The starting design is a 66-residue minibinder set against a bacterial four helix bundle protein. All structures and outcomes here come from a model that predicts structure, and none has been tested by experiment.

Target: MGKIKSYEDLFVFQKADDLAVRIYEVTTAFPKHELYGLVSQMRRAAVSVPSNIVEGFTSHTRKEYVHFLRIAWGSLAELEYQIKFSKRIGYLKEKKVIDELVERTTEIGKMLNGLISKLKTSN

Starting design: MREGETPEERRERLMREGTARFNAARASGEDPLVRLLVRPGASFSTALFIFLLLETMDDDVFELFE

A model of the two together, with the target as the first chain:
């Protein structure tokens, strides 16, 4: 039996990775002048979530793991705001898409908070 | 730590004992947090890592999977 663990096996990683792909898809419809503006910022926040989940999973202490998961949580919160902002300024128009994205950020947030809660130790 | 045990012997013992506990828990359905966090097709190593991580509050588990 191998001793190599994989972050790809975590539900929270799978969902964060899939959400990042989805954000790339939906932002292709944003105005072209936003490519290096809001689009770039949203895609950065979206990729940051699974990236920090990966970094935490490969850390060497609970404290480091929690640290990276909290960064992932912060990036997710930023992304959630940007989704709602995109709705407010008319770049996201379809209610079904908006509701999907909000539900996915909420789900991942609950998973991150749950994992953080289980990992917390007194140092 | 057992008297006279080297660090390597300790890691091997912890891995062996932990694996036995995980296998017993999995057979009896007593690993619900692992099933919530780890996908069904996950490698044994990932599932074992999560099980041991949630079982104790120390950082020894990270050394077992280096």
């Amino acid at each position: 039996m191998g001793k190599i663990k994989s972050y790809e096996d975590l539900f929270v990683f799978q969902k964060a990775d899939d959400l990042a792909v989805r954000i790339y898809e939906v932002t292709t419809a944003f105005p072209k002048h936003e490519l290096y503006g809001l689009v770039s910022q949203m895609r950065r926040a979206a990729v940051s979530v699974p990236s920090n989940i990966v970094e935490g999973f490969t850390s060497h202490t609970r404290k480091e793991y929690v640290h990276f998961l909290r960064i992932a949580w912060g990036s997710l919160a930023e992304l959630e705001y940007q989704i709602k902002f995109s709705k407010r300024i008319g770049y996201l128009k379809e209610k079904k898409v908006i509701d999907e994205l909000v539900e996915r950020t909420t789900e991942i947030g609950k998973m991150l908070n749950g994992l953080i809660s289980k990992l917390k130790t007194s140092n | 730590m057992r008297e006279g045990e080297t660090p390597e012997e300790r890691r091997e013992r912890l891995m062996r004992e932990g694996t036995a506990r995980f296998n017993a828990a999995r057979a009896s359905g007593e690993d619900p947090l692992v099933r919530l966090l780890v996908r069904p097709g996950a490698s044994f190593s990932t599932a074992l890592f999560i099980f041991l991580l949630l079982e104790t509050m120390d950082d020894d588990v990270f050394e077992l999977f280096e």

The binder's third helix lies along the target, with F49 against target K5 and F57, I50 against target L10, and L53 against target R62, Y65 and L119. Just before this helix, binder R39, S43 and T46 hydrogen-bond to target D9. Just after it, the backbone of binder residues 56 to 58 bonds to target R62, and binder F62, in the fourth helix, covers target residues 59 to 62 and Y65. Each round makes mutations in the binder and compares the result with the parent sequence, the best design up to that point.

## Round 1: positions 42 and 65

A42M/F65Q is strongly disfavored by the calculation. In the parent, A42 sits against target D9 and F65 against target K5, but the variant has no reliable pose. Methionine may crowd the space beside D9, or glutamine may be a poor substitute for a ring lying along the lysine's hydrocarbon stem.

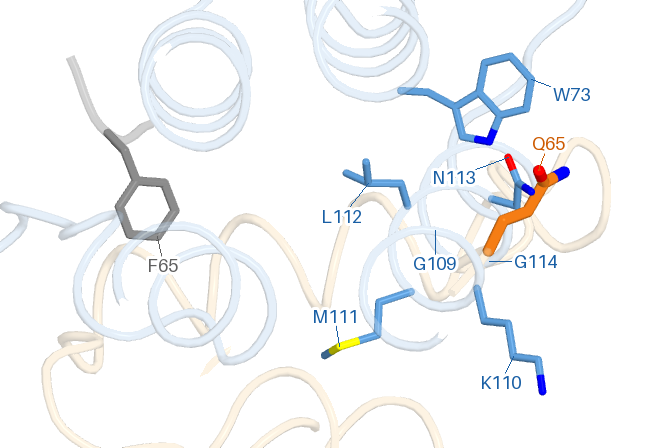
F65Q, overlaid on the parent's pose near target W73 and residues 109 to 114, with the old side chain gray, the new one orange and the target blue. The close-ups each come from a single predicted structure, whose polar contacts are dashed; the text goes by what most predictions agree on, which may be fewer bonds.

## Round 2: positions 39 and 49

The calculation heavily disfavors R39L/F49G, which it cannot place with confidence. R39 forms a salt bridge with target D9 and rests on target F11, and leucine cannot supply the charge. Glycine removes the ring that covers target K5 and F57, and also tends to weaken helices. Either loss could be responsible.

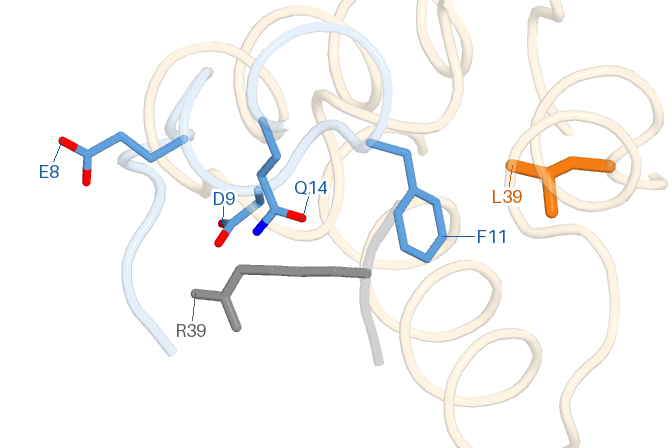
R39L, overlaid on the parent's pose beside target E8, D9, F11 and Q14.

## Round 3: positions 37 and 58

L37F/D58Q comes out about level, so the parent sequence stays. F37 keeps the backbone hydrogen bond to target F11 and also reaches target G114 and L115. Binder M57 gains contact with target R62 and L119, but Q58 only grazes R62, and the backbone bonds to that arginine from positions 53, 56 and 58 disappear. The gains and losses may cancel.

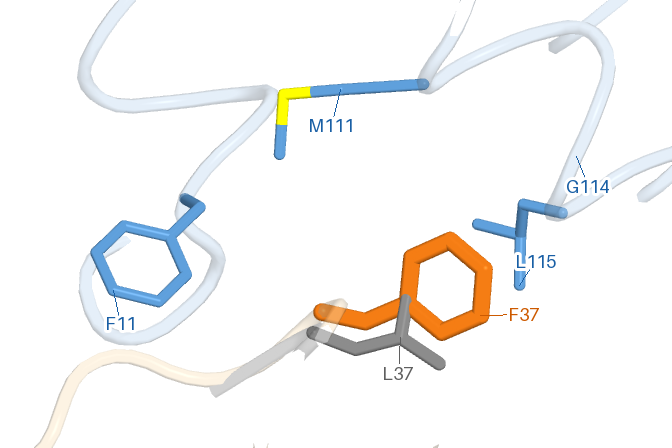
L37F with target F11, M111, G114 and L115.

## Round 4: positions 50 and 57

I50M/M57P is favored by the calculation and becomes the parent sequence. M50 rests on target L10, as isoleucine did. P57 keeps the backbone bond to target R62 and touches target S122 in place of T121. Proline restricts the backbone, so it may steady this loop.

Farther away, binder L64 and E66 gain backbone bonds to target K3, while binder S45 and T46 lose contact with target I4 and K5, respectively. The newly attached tail could explain the gain, though neither mutation can be credited alone.

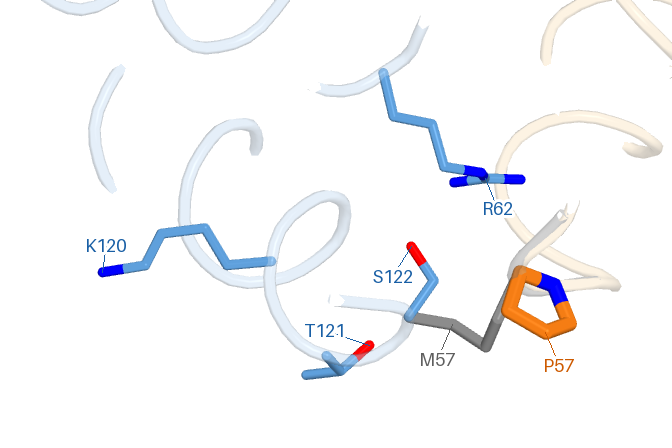
M57P with target R62, K120, T121 and S122.

## Round 5: positions 42 and 64

With A42H/L64Q, the design is strongly disfavored and has no dependable pose. Histidine puts a ring where alanine fits against target D9, again suggesting crowding. L64 bonds to target K3 through its backbone, which glutamine could also do, so any harm there may involve the shape of the binder's own tail.

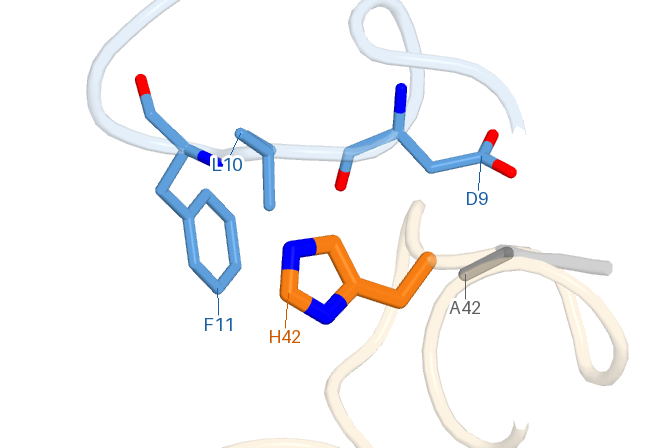
A42H, overlaid on the parent's pose beside target D9, L10 and F11.

## Round 6: positions 42 and 64

A42H/L64N is also disfavored by a wide margin, again without a reliable pose. The shared histidine beside target D9 is a natural suspect. However, both variants also replace L64 with a polar amide, so the two explanations remain entangled.

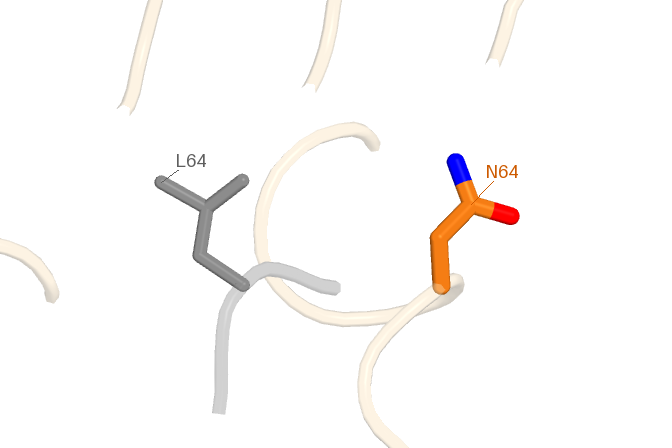
L64N, overlaid on the parent's pose, with no target residue near enough to draw.

## Round 7: positions 49 and 59

The calculation strongly disfavors F49G/D59A and finds no convincing placement for it. The ring against target K5 and F57 is gone, along with the acidic side chain that pairs with target R62. F49G has now appeared in two heavily disfavored variants, which suggests that the ring matters without isolating its effect.

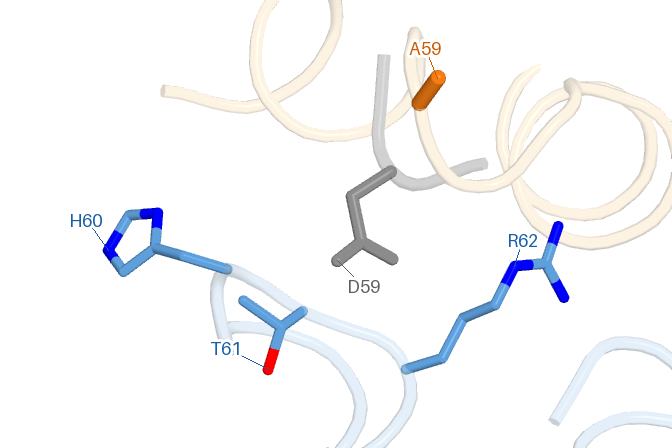
D59A, overlaid on the parent's pose beside target H60, T61 and R62.

## Round 8: positions 56 and 57

T56N/P57E makes little difference to the calculation and is not carried forward. Both new residues keep their backbone bonds to target R62, which probably explains why side chains can vary here. The contact with target S122 and the salt bridge from binder D59 to R62 both vanish at no evident net cost. Proline at 57 thus seems dispensable, at least alongside N56.

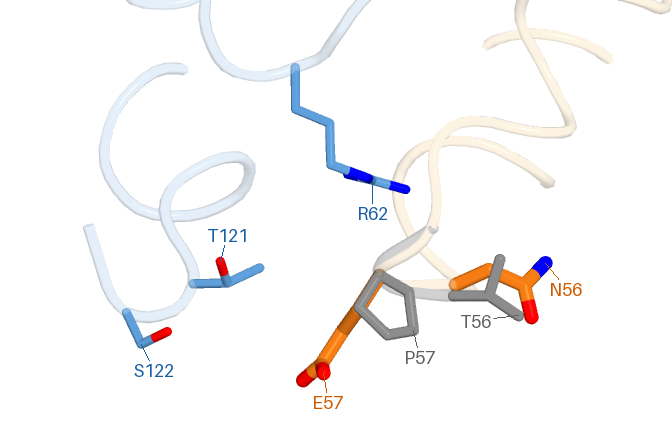
T56N/P57E with target R62, T121 and S122.

## Round 9: positions 30 and 33

The calculation favors E30K/L33D, making it the new parent sequence. L33 simply leans on target K118, whereas D33 keeps that contact and adds a salt bridge. A lysine offers both a greasy stem and a charged tip, and aspartate can engage the tip. This is the likeliest source of the gain, although position 30, which has no steady target contact before or after, could contribute indirectly.

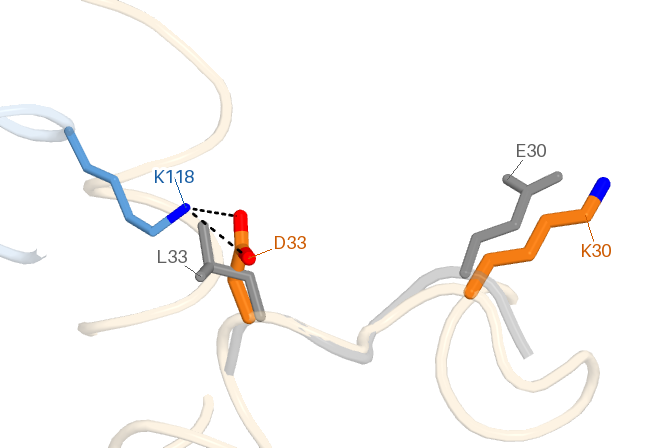
E30K/L33D with target K118.

## Round 10: positions 39 and 66

R39E/E66R is sharply disfavored, and the binder adopts a different pose. E39 gives up target D9, F11 and Q14 for a salt bridge with target K110. R66 leaves target G2 and K3 and bonds to target K5 and S59. Both charge reversals plausibly work against the original pose, placing an acid near the acidic D9 and a base near the target's lysine-rich N-terminus.

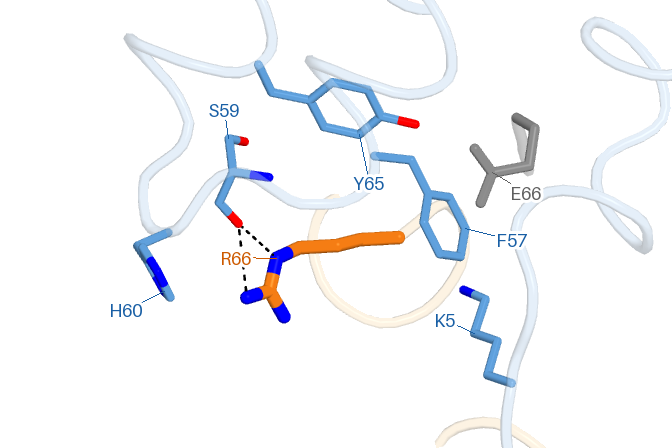
E66R with target K5, F57, S59, H60 and Y65, the parent binder overlaid on the variant's pose.

## Round 11: positions 53 and 62

L53A/F62D is disfavored by the calculation. A53 retains the backbone bond to target R62 but loses leucine's side-chain contacts with target R62, Y65 and L119. Binder D62 touches target T61 and bonds to the backbone of R62, yet covers less surface than phenylalanine did. Binder P57 and D58 also lose their bonds to R62. New contacts near target I4 and K5 apparently cannot make up for this loss of hydrophobic bulk.

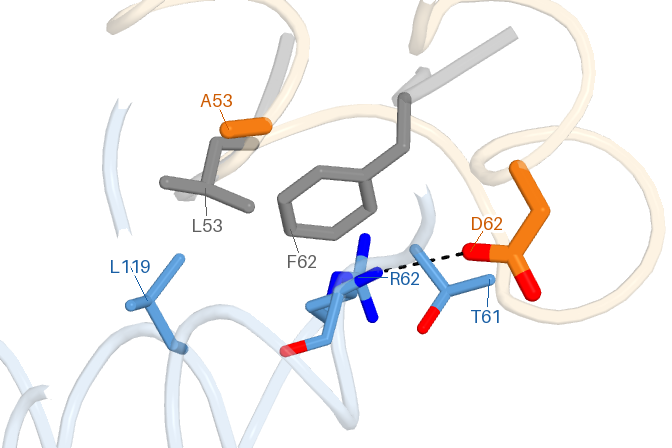
L53A/F62D with target T61, R62 and L119, the parent binder overlaid on the variant's pose.

## Round 12: positions 1 and 32

M1P/P32Q is favored, and it takes over as the parent sequence. Neither position touches the target steadily before or after, so the contacts do not explain the result. Removing a proline from the second helix might help the binder's own fold, but that is conjecture.

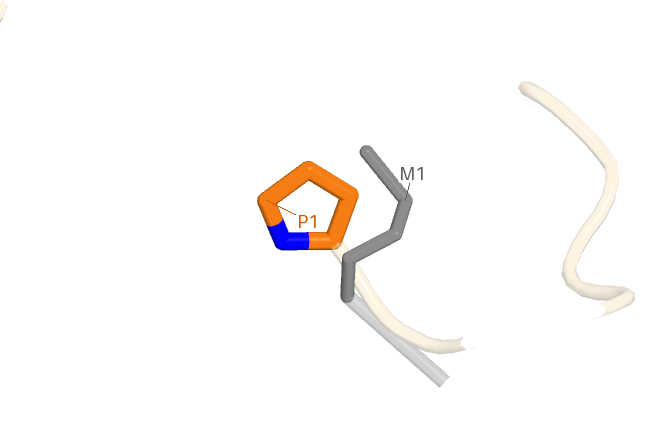
M1P, with no target residue near enough to draw.

## Round 13: positions 37 and 39

The calculation disfavors L37A/R39Y. Both positions keep their backbone bonds, to target F11 and D9 respectively, but A37 no longer reaches target L115. Y39 lies against target F11 and Q14 and cannot form the salt bridge to D9, while binder P40 loses its contact with F11. Backbone bonds alone appear not to be enough in this stretch.

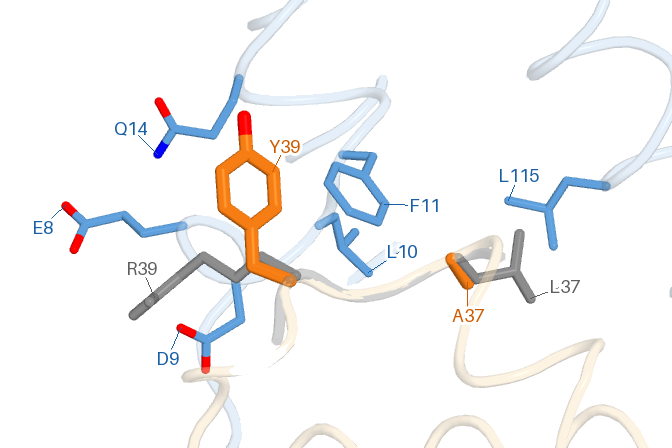
L37A/R39Y with target D9, F11, Q14 and L115.

## Round 14: positions 42 and 66

A42K/E66F is disfavored relative to the parent. Lysine might seem a good partner for target D9, but K42 makes no steady target contact, and binder R39 loses its salt bridge and backbone bond to D9. As with methionine and histidine, a larger residue at 42 may disturb the loop. Meanwhile, F66 moves to target H60, abandoning the backbone bonds to target K3 and K5, so the cost could arise at either site.

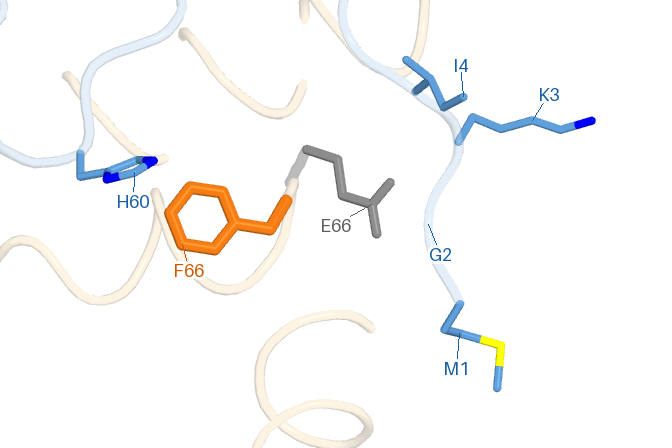
E66F with target M1, G2, K3, I4 and H60.

## Round 15: positions 38 and 58

For V38F/D58E, the result is strongly disfavored. Valine only brushes target D9, L10 and F11, whereas F38 presses against D9 and L10, and E58 keeps the backbone bond to target R62. Elsewhere, binder M50 loses contact with L10, and binder E66 loses its bonds to target K3 and K5. The ring may be displacing useful contacts as it makes its own.

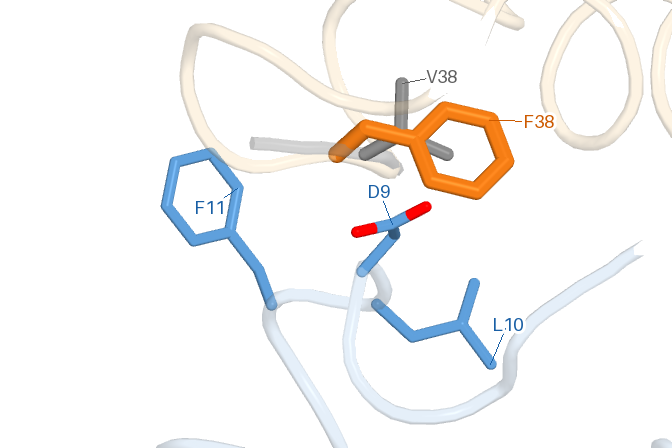
V38F with target D9, L10 and F11.

## Round 16: positions 38 and 64

The calculation disfavors V38K/L64V by a large margin, though the contacts change little. K38 skims the same target residues as valine, and V64 keeps the backbone bond to target K3. Binder R39 gains a bond to target E8, while binder E66 loses its bond to target K5. These shifts hardly account for so large a drop, and the binder's internal packing may be involved.

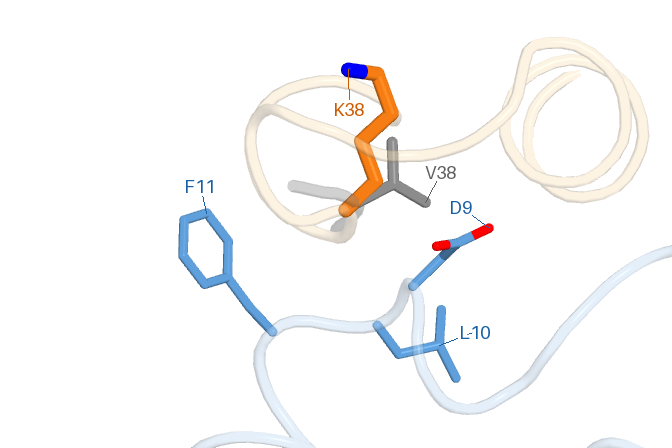
V38K with target D9, L10 and F11.

## What the target wants

The best design comes from round 12. It carries M1P/E30K/P32Q/L33D/I50M/M57P and is strongly favored over the start, with a confidently predicted interface.

Final design: PREGETPEERRERLMREGTARFNAARASGKDQDVRLLVRPGASFSTALFMFLLLETPDDDVFELFE

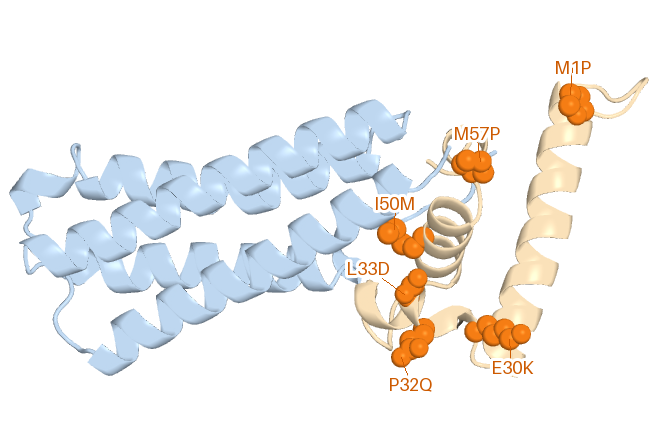
The final complex, with the target pale blue, the binder pale orange and the side chains that differ from the start as orange spheres.

Because mutations come in pairs, the preference at any one position is an inference. The predictions favor a hydrophobic center, with binder F49 against target K5 and F57, M50 against target L10, L53 against target Y65 and L119, and F62 over target residues 59 to 62. Leucine or phenylalanine at binder position 37 extends this surface to target L115.

Around that center, they favor complementary charge, with binder R39 at target D9 and binder D33 at target K118. Binder S43 and T46 supply further hydrogen bonds to D9, beside a small alanine at 42. Backbone bonds carry much of the rest: the binder's loop at 56 to 58 holds target R62 and tolerates some variety of side chain, while its tail at L64 and E66 pairs with target K3 and K5.

The changes to avoid, according to the predictions, are enlarging V38 or A42, replacing R39, and cutting back the hydrophobic side chains at 37, 49, 53 and 62. Every variant that alters L64, F65 or E66 is also disfavored, so the tail is best left as it is.